The target was translation elongation factor IF5A C-terminal domain-containing protein, from Rachicladosporium.

Target sequence: MADEAQPVDRKRELQLSTLKDDGTLVLLNPDGSTYDDLKLPDNDTGKRIKKLYDLGHIFNVVVQTDDNGKDEVVDVVGTS

Starting nanobody, numbered sequentially along the chain: QVQLVESGGGLVQAGGSLRLSCAASGITSLIYAEAWYRQDPGKQRALVARIDFEGSTYYDDSVKGRFTISRDNAKNTVHLQMNSLKPEDTAVYYCNAELFLSDEDYWGQGTQVTVSS

Folding the sequences together gives this model.
């Protein structure tokens, strides 16, 4: 299913499959394919992702697409 | 999931000290940061001091040098040492826990601090 952005925001929640040693986030698209273009951000959100991953939690990463089509990691939320 | 119990508030004269404590229970490994907020009547809660899971601290400018936030990991307790208290510090103080998941925060019930001149 195409990610239909919120009316003013293009946000989608993708489950983190793997955090690679080089900081690459391997995310799962709804169709089962992987999306691995993004790195662990060097900010508060990145600290949350790293810790949750190391603890073995299952969670979603919130990806926001800006007006230029550039994706950014902006949040981390539960899967429910 | 996380419960917070505050203690240590009360009445003190200006120039005095109080030590607030916030004991956390439940799934405390999910706590990303803990903080003290204050609330004046009719106003929104304002951040006073914050300590994250790595020990990094933040202080509002009005309390820098007078208040110290610290955490005792063995007891799952966060403290706010409040020195050189002023009447302007009078407020209800709330303990807050931010979780690693950003879906919600947890709050204590609040403790009154009253500084008399």
């Amino acid at each position: 299913m195409a990610d239909e952005a919120q009316p003013v925001d293009r946000k989608r929640e993708l489950q983190l499959s793997t955090l690679k040693d080089d900081g690459t986030l391997v995310l799962l698209n709804p169709d089962g394919s992987t999306y691995d273009d993004l790195k662990l951000p060097d900010n508060d959100t990145g600290k949350r992702i790293k810790k949750l991953y190391d603890l073995g939690h299952i969670f979603n990463v919130v990806v926001q697409t800006d007006d230029n089509g550039k994706d950014e990691v902006v949040d981390v939320v539960g899967t429910s | 999931q996380v419960q917070l119990v505050e203690s240590g508030g009360g009445l003190v004269q200006a120039g005095g000290s109080l030590r607030l404590s916030c004991a956390a229970s439940g799934i405390t490994s999910l706590i990303y940061a803990e903080a003290w907020y204050r609330q004046d009547p009719g106003k929104q809660r304002a951040l006073v001091a914050r300590i994250d899971f790595e020990g990094s601290t933040y202080y509002d400018d009005s309390v820098k040098g007078r208040f110290t936030i610290s955490r005792d990991n063995a007891k799952n307790t966060v403290h706010l040492q409040m020195n050189s208290l002023k009447p302007e510090d009078t407020a209800v103080y709330y303990c807050n826990a931010e979780l690693f998941l950003s879906d919600e925060d947890y709050w204590g019930q609040g403790t009154q601090v009253t500084v008399s001149s």

Every structure here was computed, and every statement about binding rests on a prediction for the interface rather than a measurement.

## Candidate 1

The binder's Arg50 to Pro and Phe53 to Val in CDR2, with Leu101 to Ile in CDR3, were predicted to weaken binding. Phe53 had rested against target Lys47 and Lys51, and Leu101 against target Leu52, Val76, Val77 and Gly78, while Arg50 had no stable partner. The candidate could not be placed reliably. Proline may have strained the backbone, but no one substitution could be blamed, and the starting design remained the parent sequence.

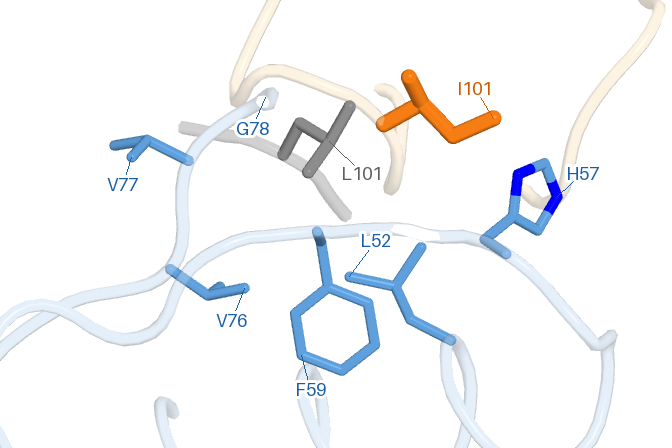
Leu101 to Ile, overlaid on the parent's pose near target Leu52, Val76 and Val77, with the old side chain gray, the new one orange and target residues blue. Here and below, any dashes link polar atoms that lie close in one sampled model; only those that persist from model to model count as bonds in the text.

## Candidate 2

With Tyr32 to Trp in CDR1, Glu54 to Gln in CDR2 and Asp103 to Met in CDR3, the binder was predicted to bind more weakly. The original residues had all made polar contacts with the target: Tyr32 a hydrogen bond to Asp44, Glu54 a salt bridge to Lys47, and Asp103 a hydrogen bond to the Gly78 backbone. Removing two negative charges may have suited this basic surface poorly, though the new pose was too uncertain to tell.

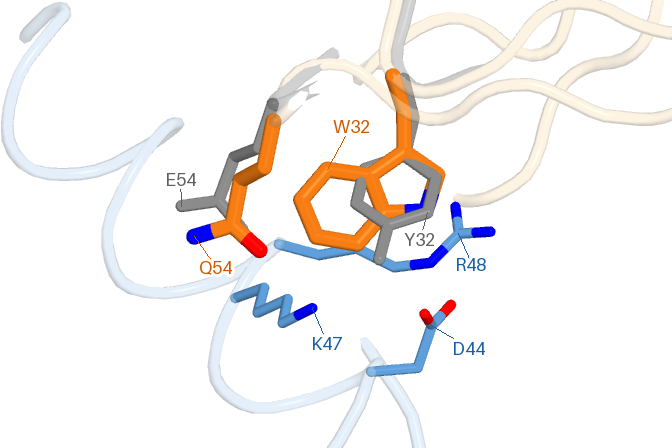
Tyr32 to Trp and Glu54 to Gln, overlaid on the parent's pose beside target Asp44, Lys47 and Arg48.

## Candidate 3

For Tyr32 to His, Phe100 to Trp and Leu101 to Ile, the predicted effect was negative. Binder Phe100, in CDR3, had lain against Arg48, Lys51 and Leu52 on a target helix, with a backbone hydrogen bond to Arg48. The substitutions kept each residue aromatic or aliphatic, yet no dependable pose emerged, suggesting that shape mattered at one or more of these positions.

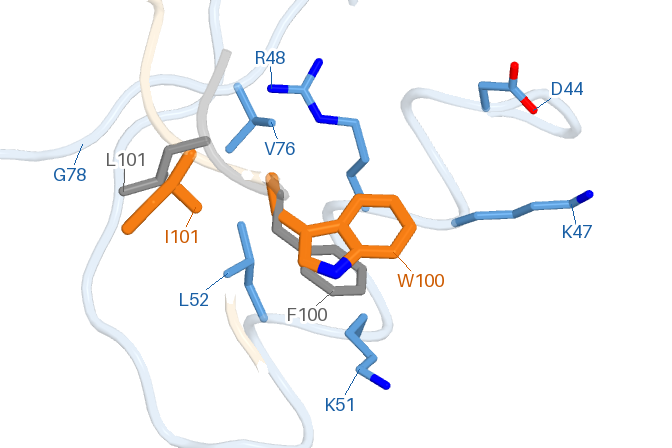
Phe100 to Trp and Leu101 to Ile, with target Arg48, Lys51, Leu52 and Val76.

## Candidate 4

Phe100 to Gln, made alone, was predicted to weaken binding. The binder's ring had covered target Leu52 and parts of Arg48 and Lys51, whose long carbon stems offer nonpolar surface despite their charged tips. A flexible, polar glutamine probably could not replace that packing, and the model found no convincing placement.

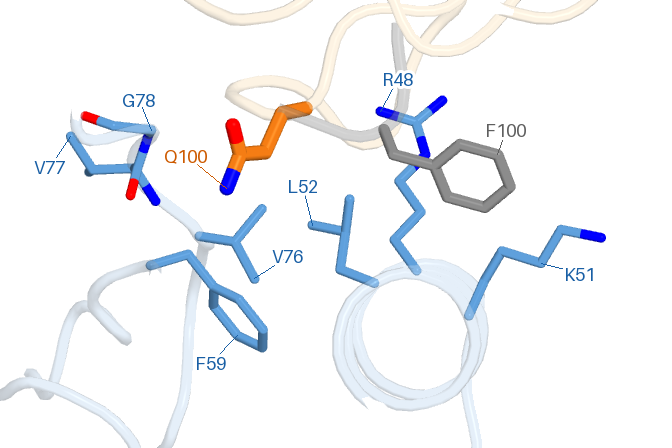
Phe100 to Gln, with target Arg48, Lys51 and Leu52.

## Candidate 5

A binder carrying Tyr32 to Phe, Leu101 to Tyr and Ser102 to Arg was predicted to bind more tightly. Phe32 gave up the hydrogen bond to target Asp44 but packed against Asp44, Arg48 and now Lys47. Tyr101 kept all of leucine's packing partners and added a hydrogen bond to target His57. Arg102 traded serine's hydrogen bonds to target Asp75 and Val76 for a salt bridge with Asp75, and also touched Arg48.

Elsewhere, binder Arg50 gained a salt bridge to target Asp44, although binder Asp52 came close to that same negative charge. The new polar pairings plausibly helped, but their shares could not be separated. This candidate became the parent sequence.

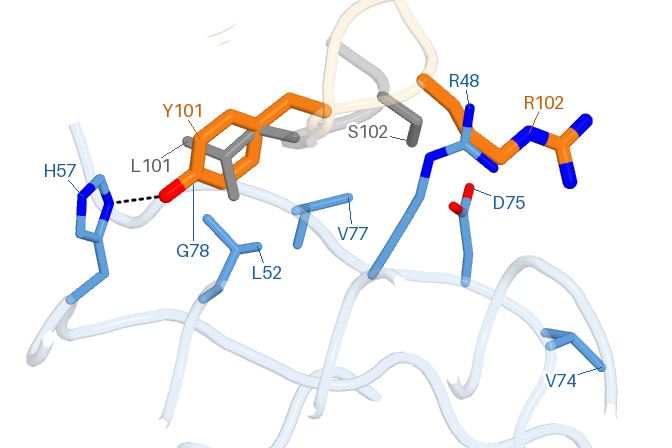
Leu101 to Tyr and Ser102 to Arg, with target Leu52, His57, Asp75 and Val77.

## Candidate 6

Glu98 to Trp, in CDR3, was predicted to weaken binding severely. The binder's glutamate had formed a salt bridge with target Arg48. Tryptophan removed the complementary charge and added bulk, either of which could explain why no reliable pose was found.

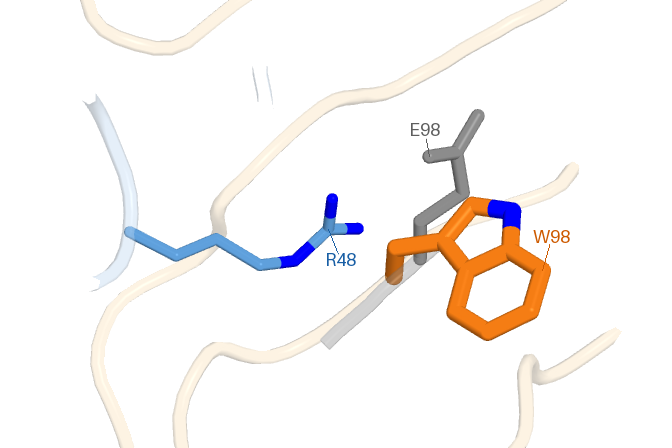
Glu98 to Trp, overlaid on the parent's pose next to target Arg48.

## Candidate 7

The predicted effect of Tyr101 to Lys was negative. The binder's tyrosine had combined broad packing on target Leu52 and Val76 through Gly78 with its hydrogen bond to His57. A narrow, charged lysine was probably a poor match for this largely nonpolar patch, and its placement remained uncertain.

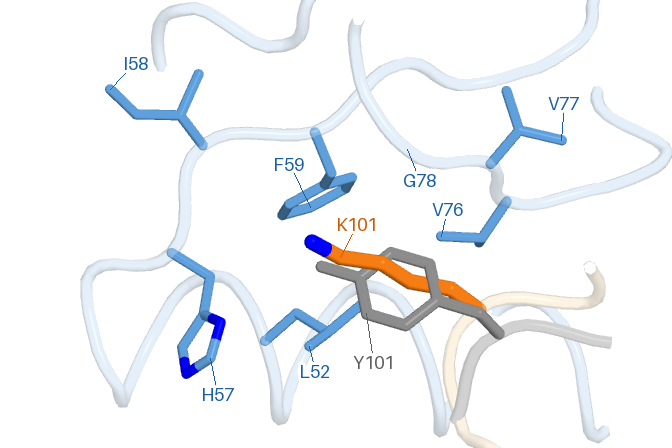
Tyr101 to Lys, with target Leu52, His57, Val76 and Val77.

## Candidate 8

Together, Phe53 to Leu, Leu99 to Tyr and Arg102 to His made a binder predicted to bind far more weakly. Binder Leu99, in CDR3, had reached target Arg48 only through its backbone. The other substitutions removed a ring lying on target Lys47 and Lys51 and the arginine paired with target Asp75. Without a trustworthy pose, the loss could not be traced to any one of them.

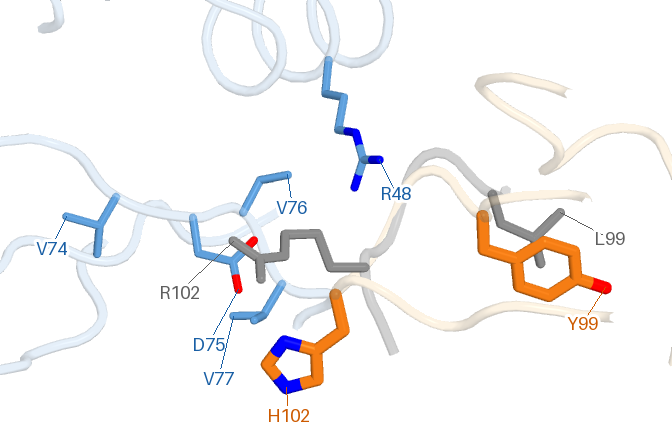
Arg102 to His and Leu99 to Tyr, with target Arg48, Asp75 and Val76.

## Candidate 9

Ser56 to Asp, in CDR2, was predicted to strengthen binding. The binder's serine had only grazed target Lys47, whereas aspartate formed a salt bridge with it, the likely source of the gain. Binder Tyr101 also picked up contact with target Phe59, while binder Arg102 lost its packing on Asp75. Asp56 was carried into the parent sequence.

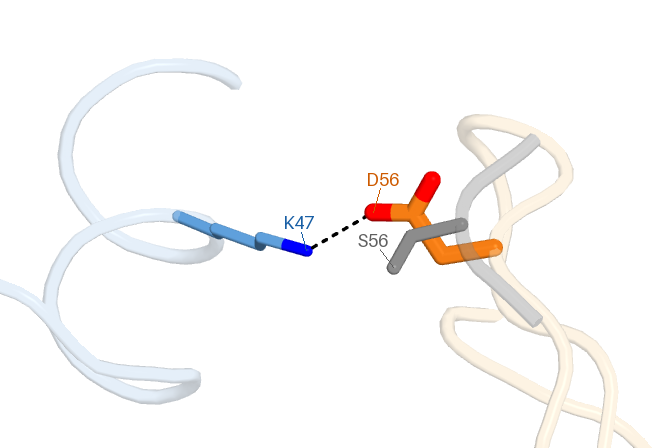
Ser56 to Asp, with target Lys47.

## Candidate 10

Phe32 to Val had a strongly negative predicted effect. The binder's ring had spanned target Asp44, Lys47 and Arg48, and the valine version could not be positioned with confidence. Valine is also nonpolar but much shorter, so reach and a broad face probably mattered here.

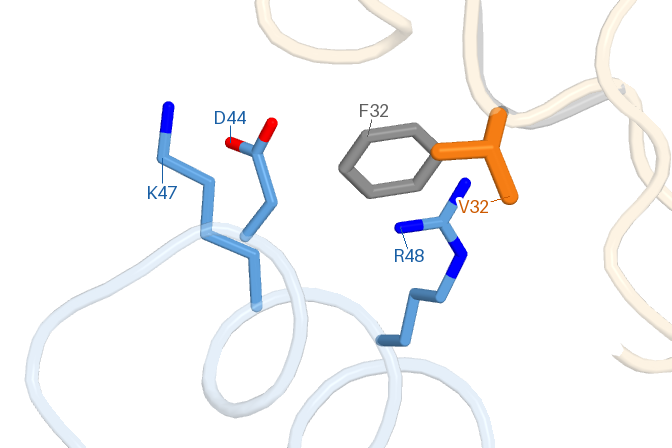
Phe32 to Val, overlaid on the parent's pose beside target Asp44, Lys47 and Arg48.

## Candidate 11

With Tyr101 to Arg, the binder was predicted to bind more weakly. Arginine still touched target Val77 and Gly78 and made a hydrogen bond to the Ile58 backbone. However, the packing on target Leu52, Phe59 and Val76 was gone, as was the bond to His57. One new hydrogen bond apparently did not repay those losses.

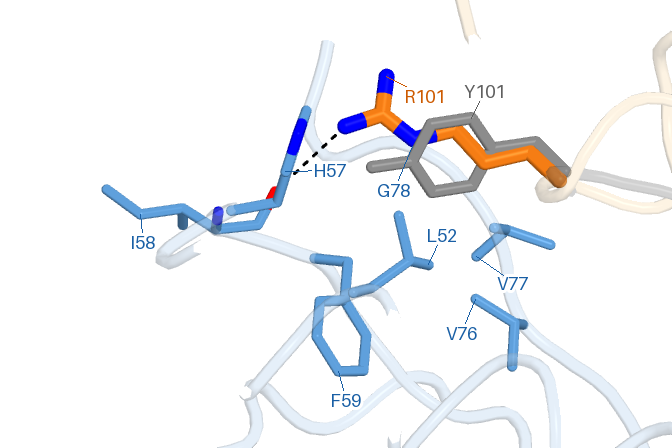
Tyr101 to Arg, with target Leu52, His57, Ile58 and Val77.

## Candidate 12

Tyr101 to Gln was predicted to weaken binding greatly, and it yielded no credible pose. Glutamine can form hydrogen bonds but lacks the ring that had covered target Leu52, Phe59 and Val76. Since it is neutral, the common problem with lysine, arginine and glutamine was probably lost packing, more than charge alone.

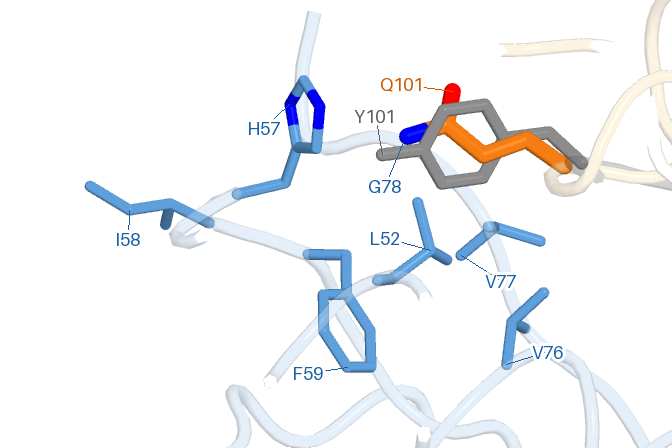
Tyr101 to Gln, with target Leu52, His57, Phe59 and Val76.

## Candidate 13

For Leu99 to Gly, the predicted effect was strongly positive. Binder residue 99 kept its backbone hydrogen bond to target Arg48, and the contact changes lay elsewhere. Binder Arg102 moved away from the like charge of Arg48, formed a salt bridge with target Glu13, packed on Asp75 again and bonded backbone to backbone with Val76. Binder Phe53 lost contact with target Lys47, and Tyr101 with Phe59.

Glycine permits backbone angles that leucine disfavors, so it may have let CDR3 settle against the target's strand. This candidate became the parent sequence.

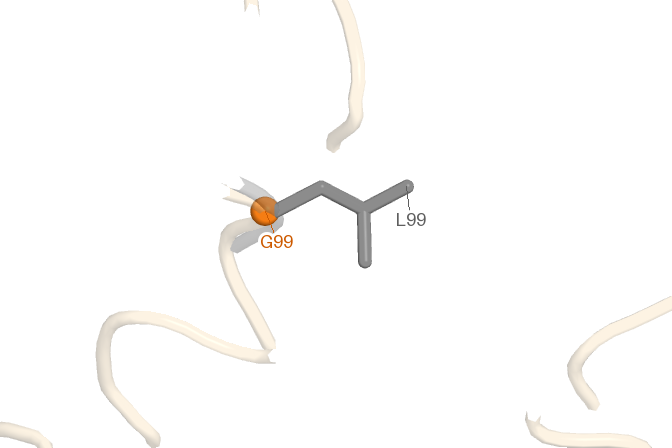
Leu99 to Gly, with no target residue near enough to be drawn.

## Candidate 14

Combining Phe32 to Tyr, Tyr101 to Arg and Arg102 to Lys was predicted to weaken binding sharply. Binder Tyr32 regained its hydrogen bond to target Asp44, but Arg101 kept only the packing on target Leu52 and Val77. Lys102 preserved the backbone bond to target Val76, yet lost the Glu13 salt bridge and lay near the like charge of target Lys11. Arg101 probably contributed, given candidate 11, but the other two substitutions were not isolated.

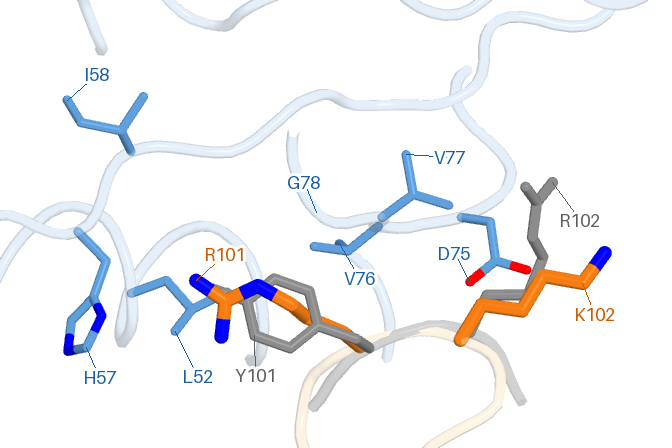
Tyr101 to Arg and Arg102 to Lys, with target Leu52, His57, Asp75 and Val77.

## Candidate 15

Asp103 to Gly left predicted binding essentially unchanged. The binder's aspartate had bonded to target Gly78 in the starting design, but it had no lasting contact in the current parent sequence, and neither did glycine. The side chain seemed dispensable by this stage, and the substitution was not kept.

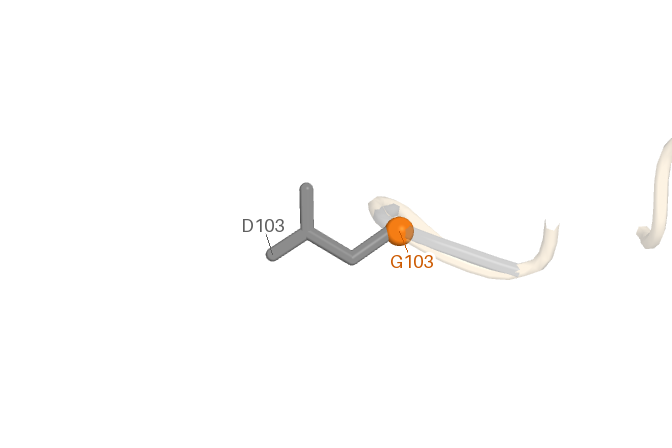
Asp103 to Gly, with no target residue close enough to be shown.

## Candidate 16

The binder with Phe53 to Ile was predicted to bind much more weakly. Isoleucine touched target Lys51, as phenylalanine had. Elsewhere, binder Glu54 gained packing on target Lys47 and binder Tyr101 lost its hydrogen bond to target His57. A flat ring may have suited the lysine stem better, but these contacts did not fully explain so large a drop.

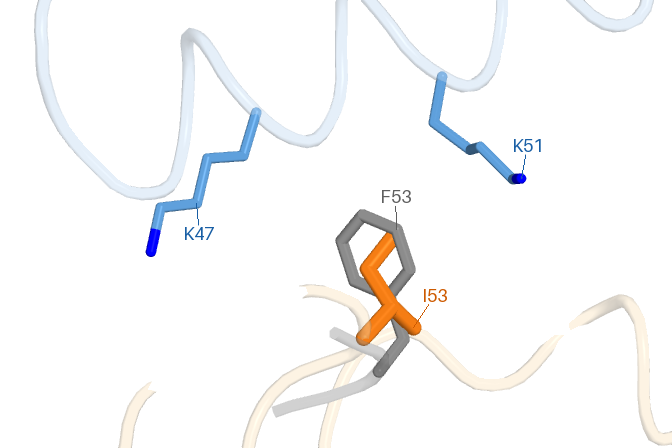
Phe53 to Ile, with target Lys47 and Lys51.

## The design and its target

Candidate 13 was the best overall, with a confidently modelled interface, and was predicted to bind far more tightly than the starting design. It carried Tyr32 to Phe, Ser56 to Asp, Leu99 to Gly, Leu101 to Tyr and Ser102 to Arg.

Final sequence: QVQLVESGGGLVQAGGSLRLSCAASGITSLIFAEAWYRQDPGKQRALVARIDFEGDTYYDDSVKGRFTISRDNAKNTVHLQMNSLKPEDTAVYYCNAEGFYRDEDYWGQGTQVTVSS

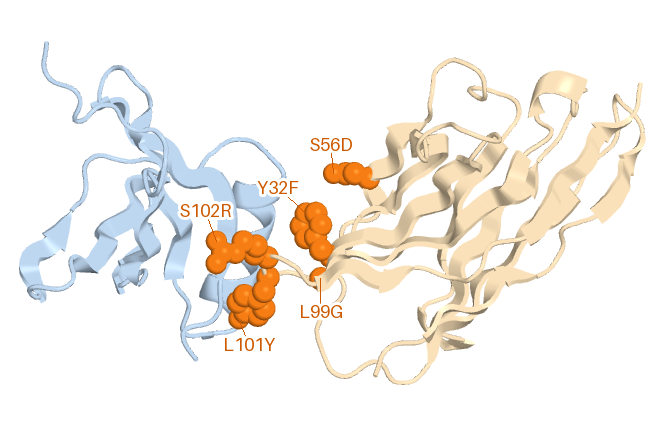
The whole final complex, with the target pale blue, the binder pale orange and side chains that differ from the start as orange spheres.

The predictions favored aromatic rings at binder positions 32, 53 and 100, lying along the target helix from Asp44 to Leu52. They also favored tyrosine at 101, covering target Leu52 and Val76 through Gly78 while bonding to His57.

Around these rings, the preferred charges complemented the target. Binder Asp52, Glu54 and Asp56 met Lys47, Glu98 met Arg48, Arg50 met Asp44, and Arg102 reached Glu13. Glycine was favored over leucine at binder position 99, where the contact came from the backbone, while position 103 appeared to matter little.

The predictions argued against short or branched aliphatic replacements at binder positions 32 and 53, flexible polar or positive side chains at 101, glutamine at 100, and exchanging the acid at 98 for a bulky ring.